Editing a minibinder against a DUF3168 domain-containing protein

The target is a DUF3168 domain-containing protein from Pseudomonadota.

Target sequence: MESESIVYGNIRDWPSDSAAESRLRRLLNRQVLDTLPSGDAWPFLGREMFSCCQQPGSGLYQTQVIHFGASYQTIEYEWKLWVAEFEALLKRLYWASAVVHLETELNGTHTFRWEAESESGLHSPQDGALRVRCAWEREGGLRG

Starting binder sequence: MEELVLLIREPGFSVAVYRSGNYYIIEYTLYGPEVERIRQKVRGSFRNAKKVVRLIVETLRELVERAQ

The predicted pose of the binder on its target:
Amino acid sequence: MESESIVYGNIRDWPSDSAAESRLRRLLNRQVLDTLPSGDAWPFLGREMFSCCQQPGSGLYQTQVIHFGASYQTIEYEWKLWVAEFEALLKRLYWASAVVHLETELNGTHTFRWEAESESGLHSPQDGALRVRCAWEREGGLRG
Amino acid sequence: MEELVLLIREPGFSVAVYRSGNYYIIEYTLYGPEVERIRQKVRGSFRNAKKVVRLIVETLRELVERAQ
């Protein structure tokens, strides 16, 4: 019987000195996420797996976090490809940090972290090259 | 029609999960100076939806704590 692999995590932005700038970054990030394939194409990164604020405008107590999650069959065998697609997405977004958890039934939970290394601590799509620190952590061989 | 399958209410936020066909819909609300509602879908199992919810709740607790 094939095992289910669970992938979930978040992409975080940092608060700006300007609420208007923070709102703009979230709108621009949303536009990028809207370019992802939807649903039934079974993409590694589907549009619907990422959280979306349904109300434009307020901004003052805003989530600066995009949450996501998806189930796969045996994604661990294609994990390099999944990560490559995720990093390609990160290049197009404004963000400061990201975390991805891969949970497998037999091989435990694996955690991958990205932190932007720009002077501001914020990655911008205009930066061109992706400068990130990716760390892989394994949380034991058993899940608690 | 969507079926409510999980509801979490805490000071400062709530999280609701609905089953809709092949998806679980997670809708969460932050109660700040203005109310923000966020919605996403998790394709696949309820097990994965619960993991996403756990991470959301941890993040929302951090945000609410920092706002105090």
């Amino acid at each position: 019987m094939e095992s289910e692999s669970i992938v979930y995590g978040n992409i975080r932005d940092w608060p700006s000195d300007s609420a208007a700038e923070s709102r703009l970054r979230r709108l621009l990030n949303r536009q990028v996420l809207d370019t992802l394939p939807s649903g039934d194409a079974w993409p590694f990164l589907g549009r619907e797996m990422f959280s979306c604020c349904q109300q434009p405008g307020s901004g003052l107590y805003q989530t600066q976090v995009i949450h996501f999650g998806a189930s796969y069959q045996t994604i661990e065998y294609e994990w390099k490809l999944w990560v490559a697609e995720f990093e390609a997405l990160l290049k197009r977004l404004y963000w400061a940090s990201a975390v991805v958890h891969l949970e497998t039934e037999l091989n435990g939970t694996h955690t991958f972290r990205w932190e932007a290394e720009s002077e501001s601590g914020l990655h911008s799509p205009q930066d061109g090259a992706l400068r990130v620190r990716c760390a892989w952590e394994r949380e034991g061989g058993l899940r608690g | 029609m969507e079926e409510l399958v999980l509801l979490i209410r805490e000071p400062g936020f709530s999280v609701a999960v609905y089953r809709s066909g092949n998806y679980y819909i997670i809708e969460y609300t932050l109660y700040g100076p203005e109310v923000e509602r966020i919605r996403q879908k998790v394709r696949g199992s309820f097990r994965n939806a619960k993991k996403v919810v756990r991470l959301i709740v941890e993040t929302l607790r951090e945000l609410v704590e920092r706002a105090q």

All structures and binding effects described here are computed predictions, not measurements.

The first mutant is I56T. Ile56, in the binder's helix, packs against target His67. The predicted result is a loss of affinity, and the starting design remains the running best. The mutant cannot be placed reliably on the target, so its contacts are unknown. Threonine is smaller and more polar than isoleucine, and may cover the histidine ring less well.

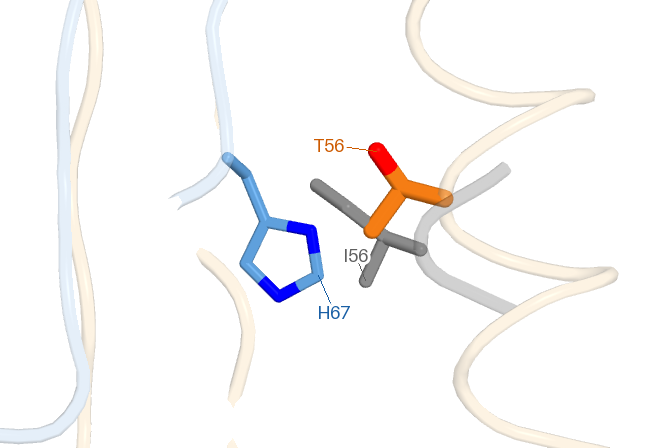
I56T beside target His67, with the old side chain in gray, the new one in orange and the target in blue. Here and below, any dashes link polar atoms that lie close in one sampled model; only those that persist from model to model count as bonds in the text.

R37H+R43H changes the binder's fourth strand. Arg37 makes a backbone hydrogen bond with target Gln54. Arg43 makes one with target Ser71, forms a salt bridge with Asp40 and packs on Trp42. The mutant shows no predicted gain or loss and is set aside. Both histidines keep the backbone bonds, while the Asp40 and Trp42 contacts disappear. This suggests that the strand's backbone matters more here than those side-chain contacts.

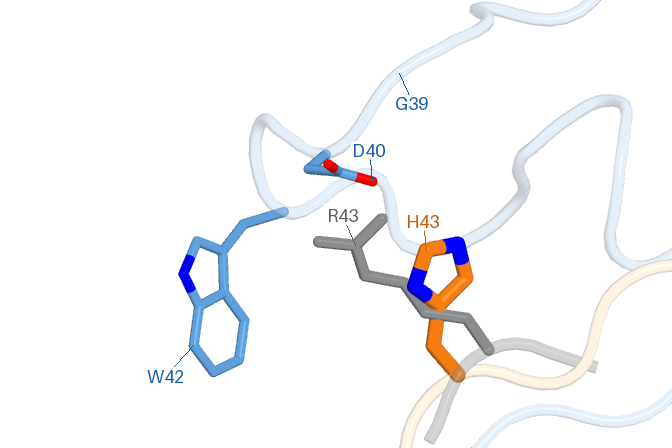
R43H with target Gly39, Asp40 and Trp42.

Q40F lies on the same strand, where binder Gln40 hydrogen-bonds to the backbone of target Met49 and rests against Ser51 and His67. The edit is expected to strengthen the complex, and this mutant becomes the running best. Phe40 gives up the hydrogen bond but packs on target Phe50, Ser51, His67 and Phe68, and binder Val42 now meets target Gly69. Burying a nonpolar ring in this partly aromatic patch probably outweighs the lost polar contact.

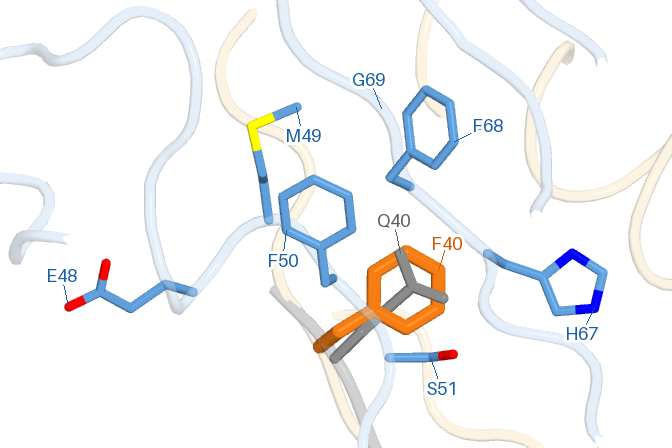
Q40F with target residues including Phe50, Ser51, His67 and Phe68.

In K41V+T59D, binder Lys41 starts out packed and backbone-bonded to target Glu48, while Thr59, in the helix, touches target Val65 and His67. Predicted affinity is about level with the running best, which stands. Val41 keeps the Glu48 contacts. Asp59 loses Val65 but gains a salt bridge with target Arg12 and a hydrogen bond to His67. Stripping water from a charged group is costly, which may cancel the benefit.

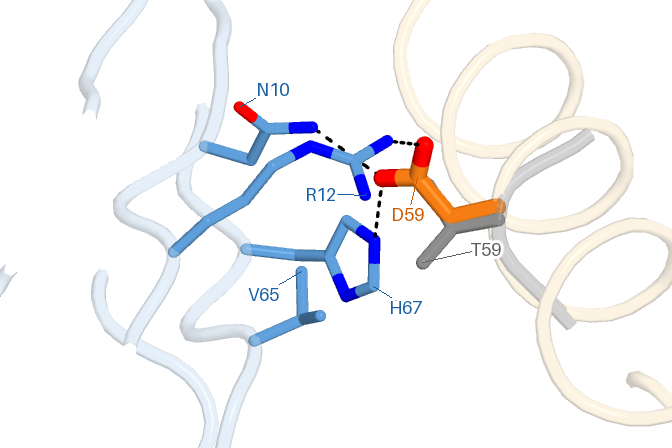
T59D with target Asn10, Arg12, Val65 and His67.

E62P replaces a glutamate in the binder's helix that forms a salt bridge with target Arg12. The mutant is predicted to bind worse and is dropped. Pro62 makes no lasting contact with the target. Proline removes the charge and also lacks the backbone NH that a helix uses for hydrogen bonding, so either effect could be responsible.

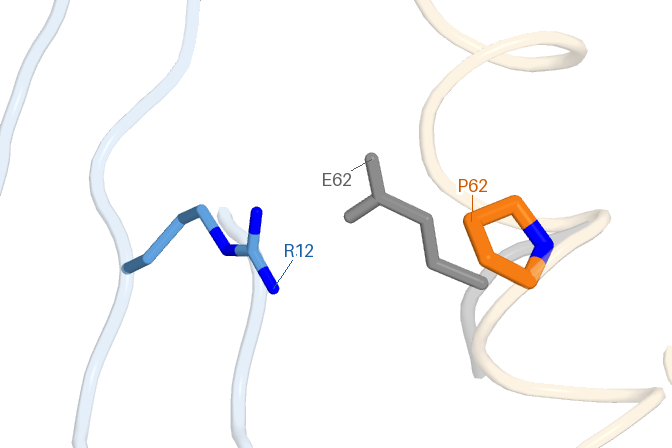
E62P beside target Arg12.

E36M+R43L returns to the fourth strand. Binder Glu36 touches target Cys53, and Arg43 lies against target Trp42 while bonding to Ser71 through its backbone. The pair is expected to weaken the complex and is not kept. Met36 touches target Tyr61 instead, and Leu43 retains backbone pairing with Ser71 but loses Trp42. Histidine also lost Trp42 without a penalty, so that loss alone is a poor explanation, and either edit may be at fault.

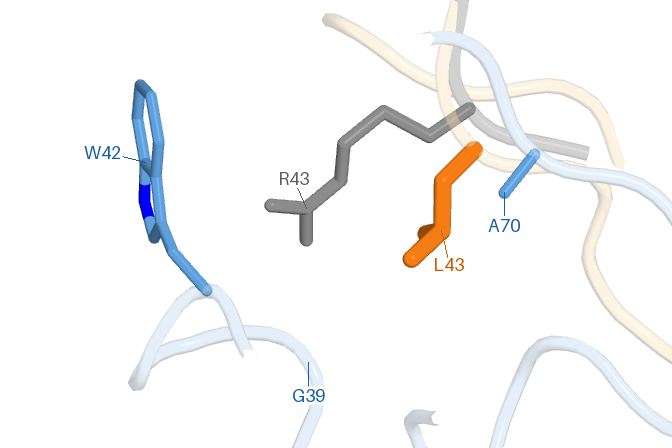
R43L with target Gly39, Trp42 and Ala70.

L30Y+G32L alters the binder's third strand, where Leu30 packs on target Tyr61, and the following loop, where Gly32 grazes target Leu60. Affinity is predicted to stay about the same, so the running best is unchanged. Tyr30 still meets Tyr61, and Leu32 finds no stable partner. The extra bulk apparently buries little new surface.

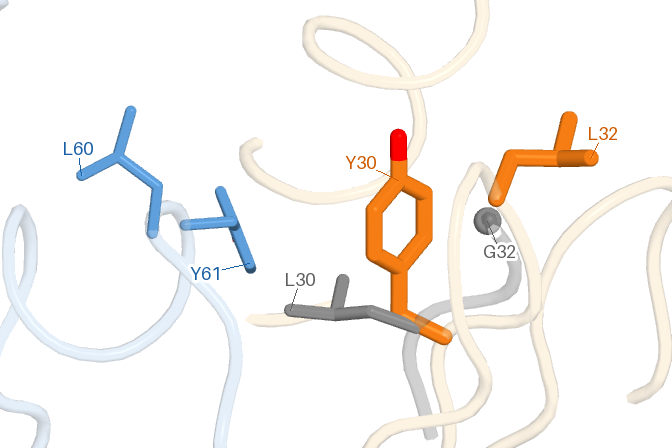
L30Y+G32L near target Leu60 and Tyr61.

R43E+N48Y changes binder Arg43, with its contacts to target Trp42 and Ser71, and Asn48, a helix residue that packs on target Ile6 and hydrogen-bonds to Ser71 and the Ala70 backbone. The mutant is predicted to bind far worse and is discarded. No dependable binding arrangement emerges. Glutamate could be repelled by target Asp40, or tyrosine could be too large for the asparagine's site, but the two effects cannot be separated.

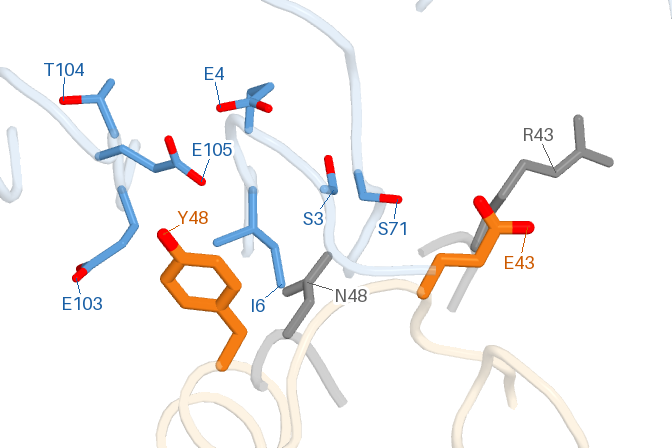
R43E+N48Y with target residues including Glu4, Ile6, Ser71 and Glu103.

I38F edits a residue of the binder's fourth strand that lies against target Ser51, Cys52 and Cys53. It is expected to strengthen the complex greatly, and joins Q40F in the running best. Phe38 packs on the two cysteines, and binder Glu34 picks up contacts with target Gly57 and Ser58. A broad ring may suit this sulfur-rich loop better than a branched chain, although the contacts alone do not explain so large a gain.

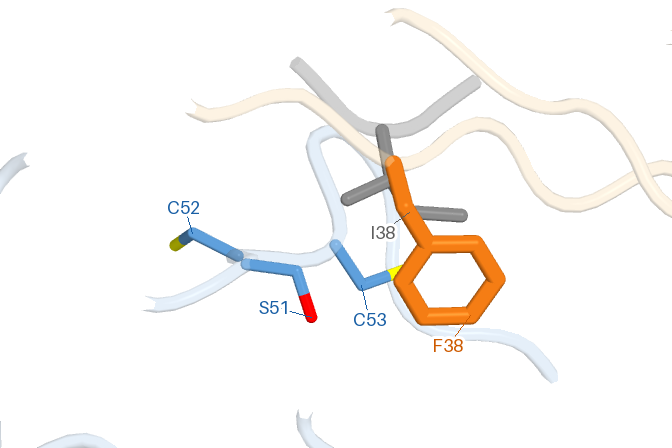
I38F with target Ser51, Cys52 and Cys53.

Next is R43K+K51Q. Binder Arg43 now holds target Ser71 through its backbone, and Lys51, in the helix, packs on target Tyr8 and forms a salt bridge with Glu103. Predicted affinity falls, and neither edit is kept. Lys43 adds contacts with target Gly39 and Trp42, while Gln51 hydrogen-bonds to Tyr8 and Glu103. Losing the charge at 51 may be the cost, but binder Arg47 takes over a salt bridge to Glu103 and Glu34 loses its new contacts, so the cause is uncertain.

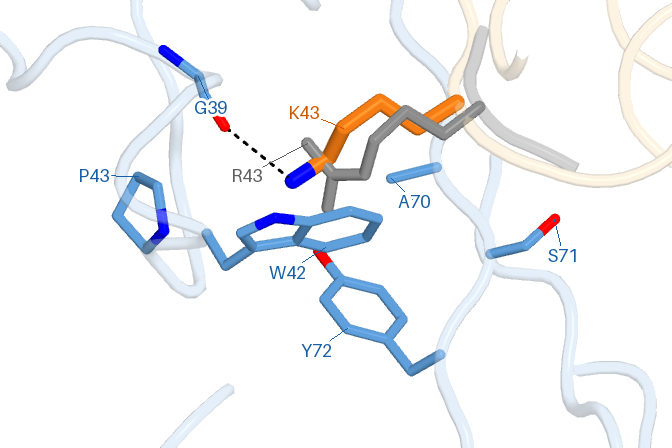
R43K with target residues including Gly39, Trp42 and Ser71.

F38W+V52M enlarges binder Phe38, on target Cys52 and Cys53, and helix residue Val52, on target Tyr8. The mutant is modelled as a weaker binder and is dropped. Trp38 additionally touches target Ser51, and Met52 reaches Gly69 and Ala70, but binder Val42 loses its contact with Gly69. Either larger side chain may crowd its neighbours, so touching more residues need not mean a better fit.

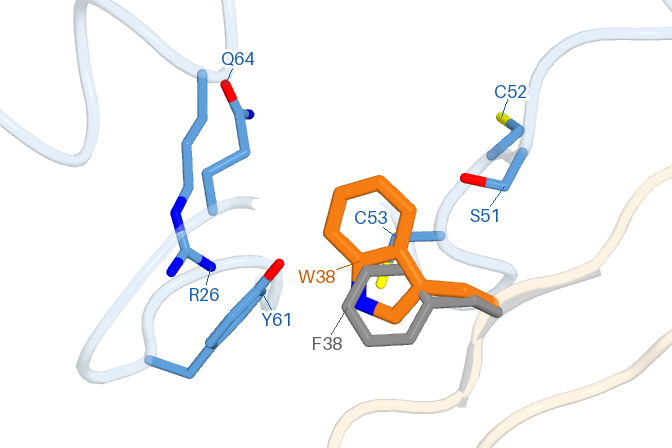
F38W with target residues including Ser51, Cys52 and Cys53.

F40W changes the binder ring that now sits among target Met49, Phe50, Ser51, His67 and Phe68. It is expected to weaken the complex severely and is rejected. Trp40 hydrogen-bonds to the Met49 backbone but loses Phe68, and binder Tyr28 loses its hold on target Ser51. The double ring is probably too large to sit as phenylalanine does.

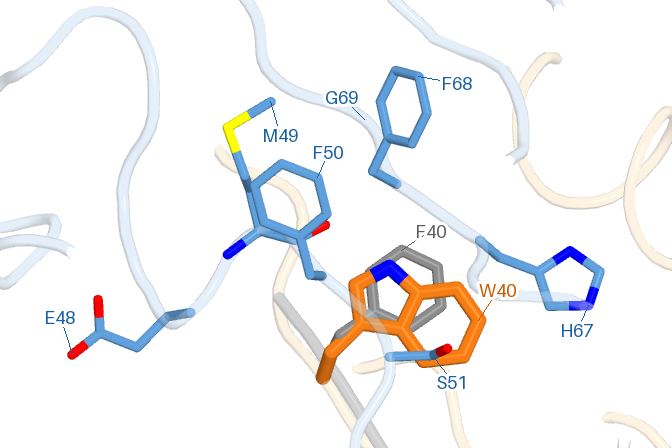
F40W with target residues including Met49, Phe50, His67 and Phe68.

F40Y adds only a hydroxyl to that same binder ring, in the same target patch. The prediction is a loss of affinity, so Phe40 stays. Tyr40 touches the same residues, which leaves the contacts with little to explain it. The hydroxyl makes no hydrogen bond to the target, and may be crowded or buried without a partner.

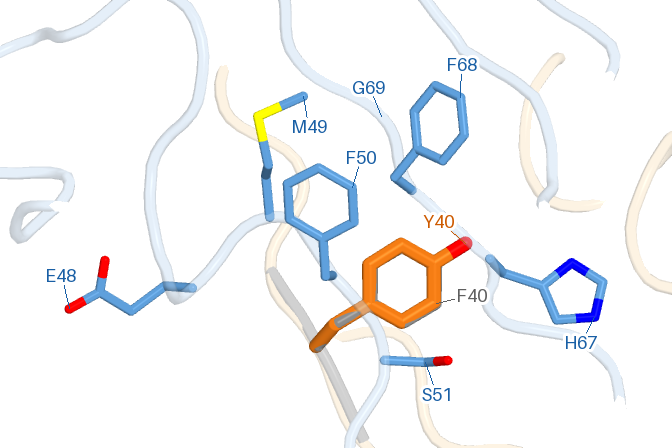
F40Y with target residues including Met49, Phe50, His67 and Phe68.

K41Q+L55F changes binder Lys41, paired with target Glu48, and helix residue Leu55, which rests on target Tyr8 and Gly9. The mutant is predicted to bind better and becomes the running best, carrying both edits forward. Gln41 keeps the Glu48 contacts, while Phe55 extends to target Asn10, Val99 and His101. Wider coverage of the target's strands is a possible reason, but neither edit is tested alone.

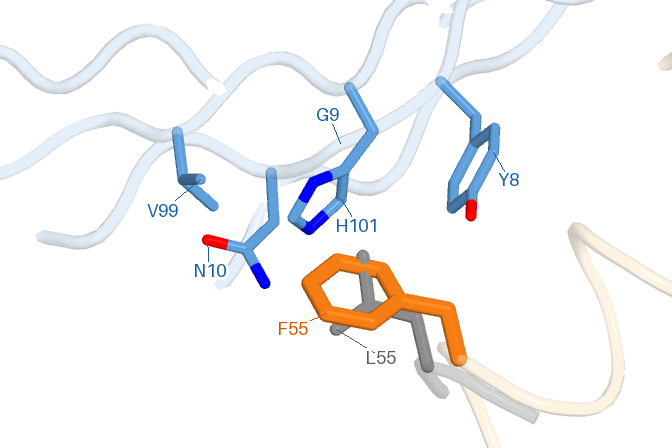
L55F with target Tyr8, Gly9, Asn10, Val99 and His101.

F55A removes that binder ring from target Tyr8, Gly9, Asn10, Val99 and His101. It is expected to leave binding about unchanged, and the running best keeps Phe55. Ala55 touches only Tyr8. The ring's wider coverage therefore seems to contribute little, and the previous gain cannot simply be credited to it.

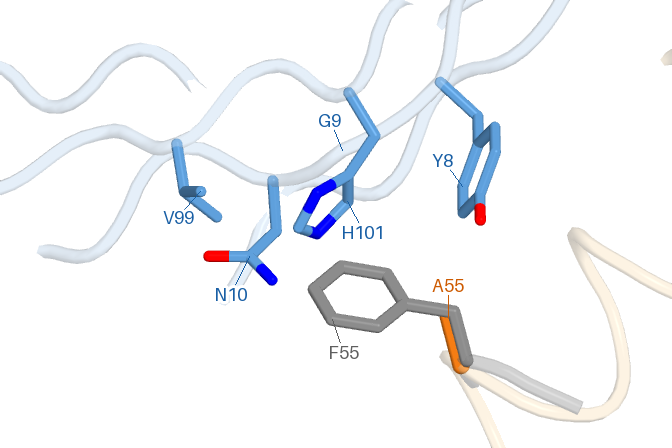
F55A with target Tyr8, Gly9, Asn10, Val99 and His101.

N48W+V52H alters the binder's helix, where Asn48 hydrogen-bonds to target Glu4 and Ser71 and packs on Ile6, and Val52 packs on Ile6 and Tyr8. A large loss of affinity is predicted, and the mutant is dropped. Trp48 reaches target Glu103 and Glu105 but loses Ser71, His52 trades Ile6 for Gly69, and binder Arg43 loses its backbone pairing with Ser71. The bulkier residues may pry this end of the interface apart, though their separate roles are unknown.

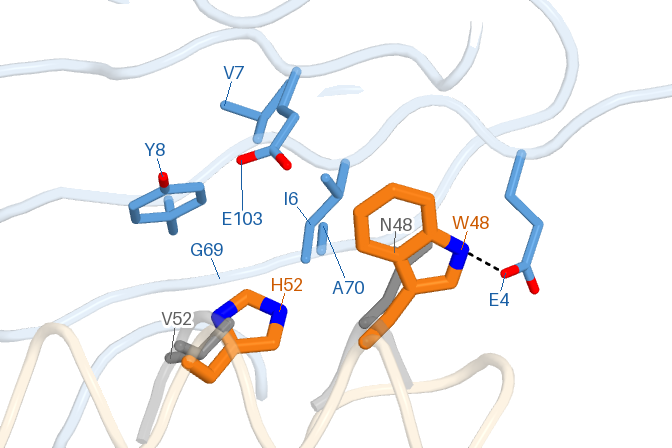
N48W+V52H with target residues including Glu4, Ile6, Tyr8, Gly69 and Glu103.

The overall best design carries I38F+Q40F+K41Q+L55F. It is predicted to bind far better than the start, and its interface is modelled with confidence.

Final binder sequence: MEELVLLIREPGFSVAVYRSGNYYIIEYTLYGPEVERFRFQVRGSFRNAKKVVRFIVETLRELVERAQ

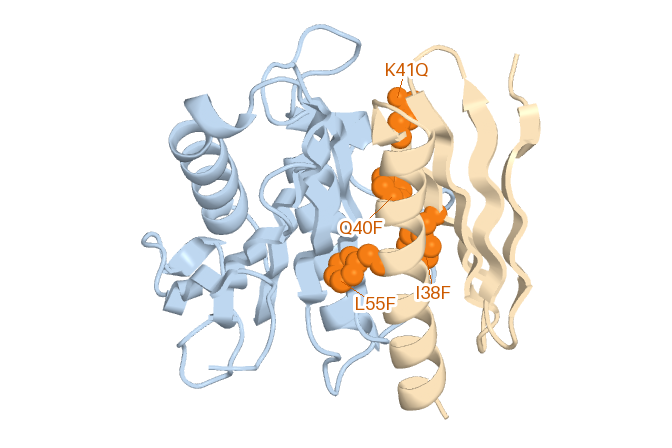
The whole final complex, with the target in pale blue, the binder in pale orange and the side chains that differ from the start as orange spheres.

For this target, the predictions favor a binder strand that makes backbone hydrogen bonds with target Glu48, Cys52, Gln54 and Ser71 and presents phenylalanine at binder positions 38 and 40. Phe38 covers target Cys52 and Cys53, and Phe40 fits the patch around Phe50, His67 and Phe68. These are the best-supported choices, and tyrosine or tryptophan should be avoided at 40.

In the binder's helix, the predictions favor keeping nonpolar Ile56 against target His67 and Glu62 opposite Arg12, avoiding threonine and proline there, respectively. Position 55 accepts either a large or a small nonpolar side chain. On the weaker evidence of paired edits, they also favor a compact polar residue at 48, a small nonpolar one at 52 and lysine at 51 facing target Glu103, while discouraging extra bulk at 48 and 52, tryptophan at 38 and negative charge at 43.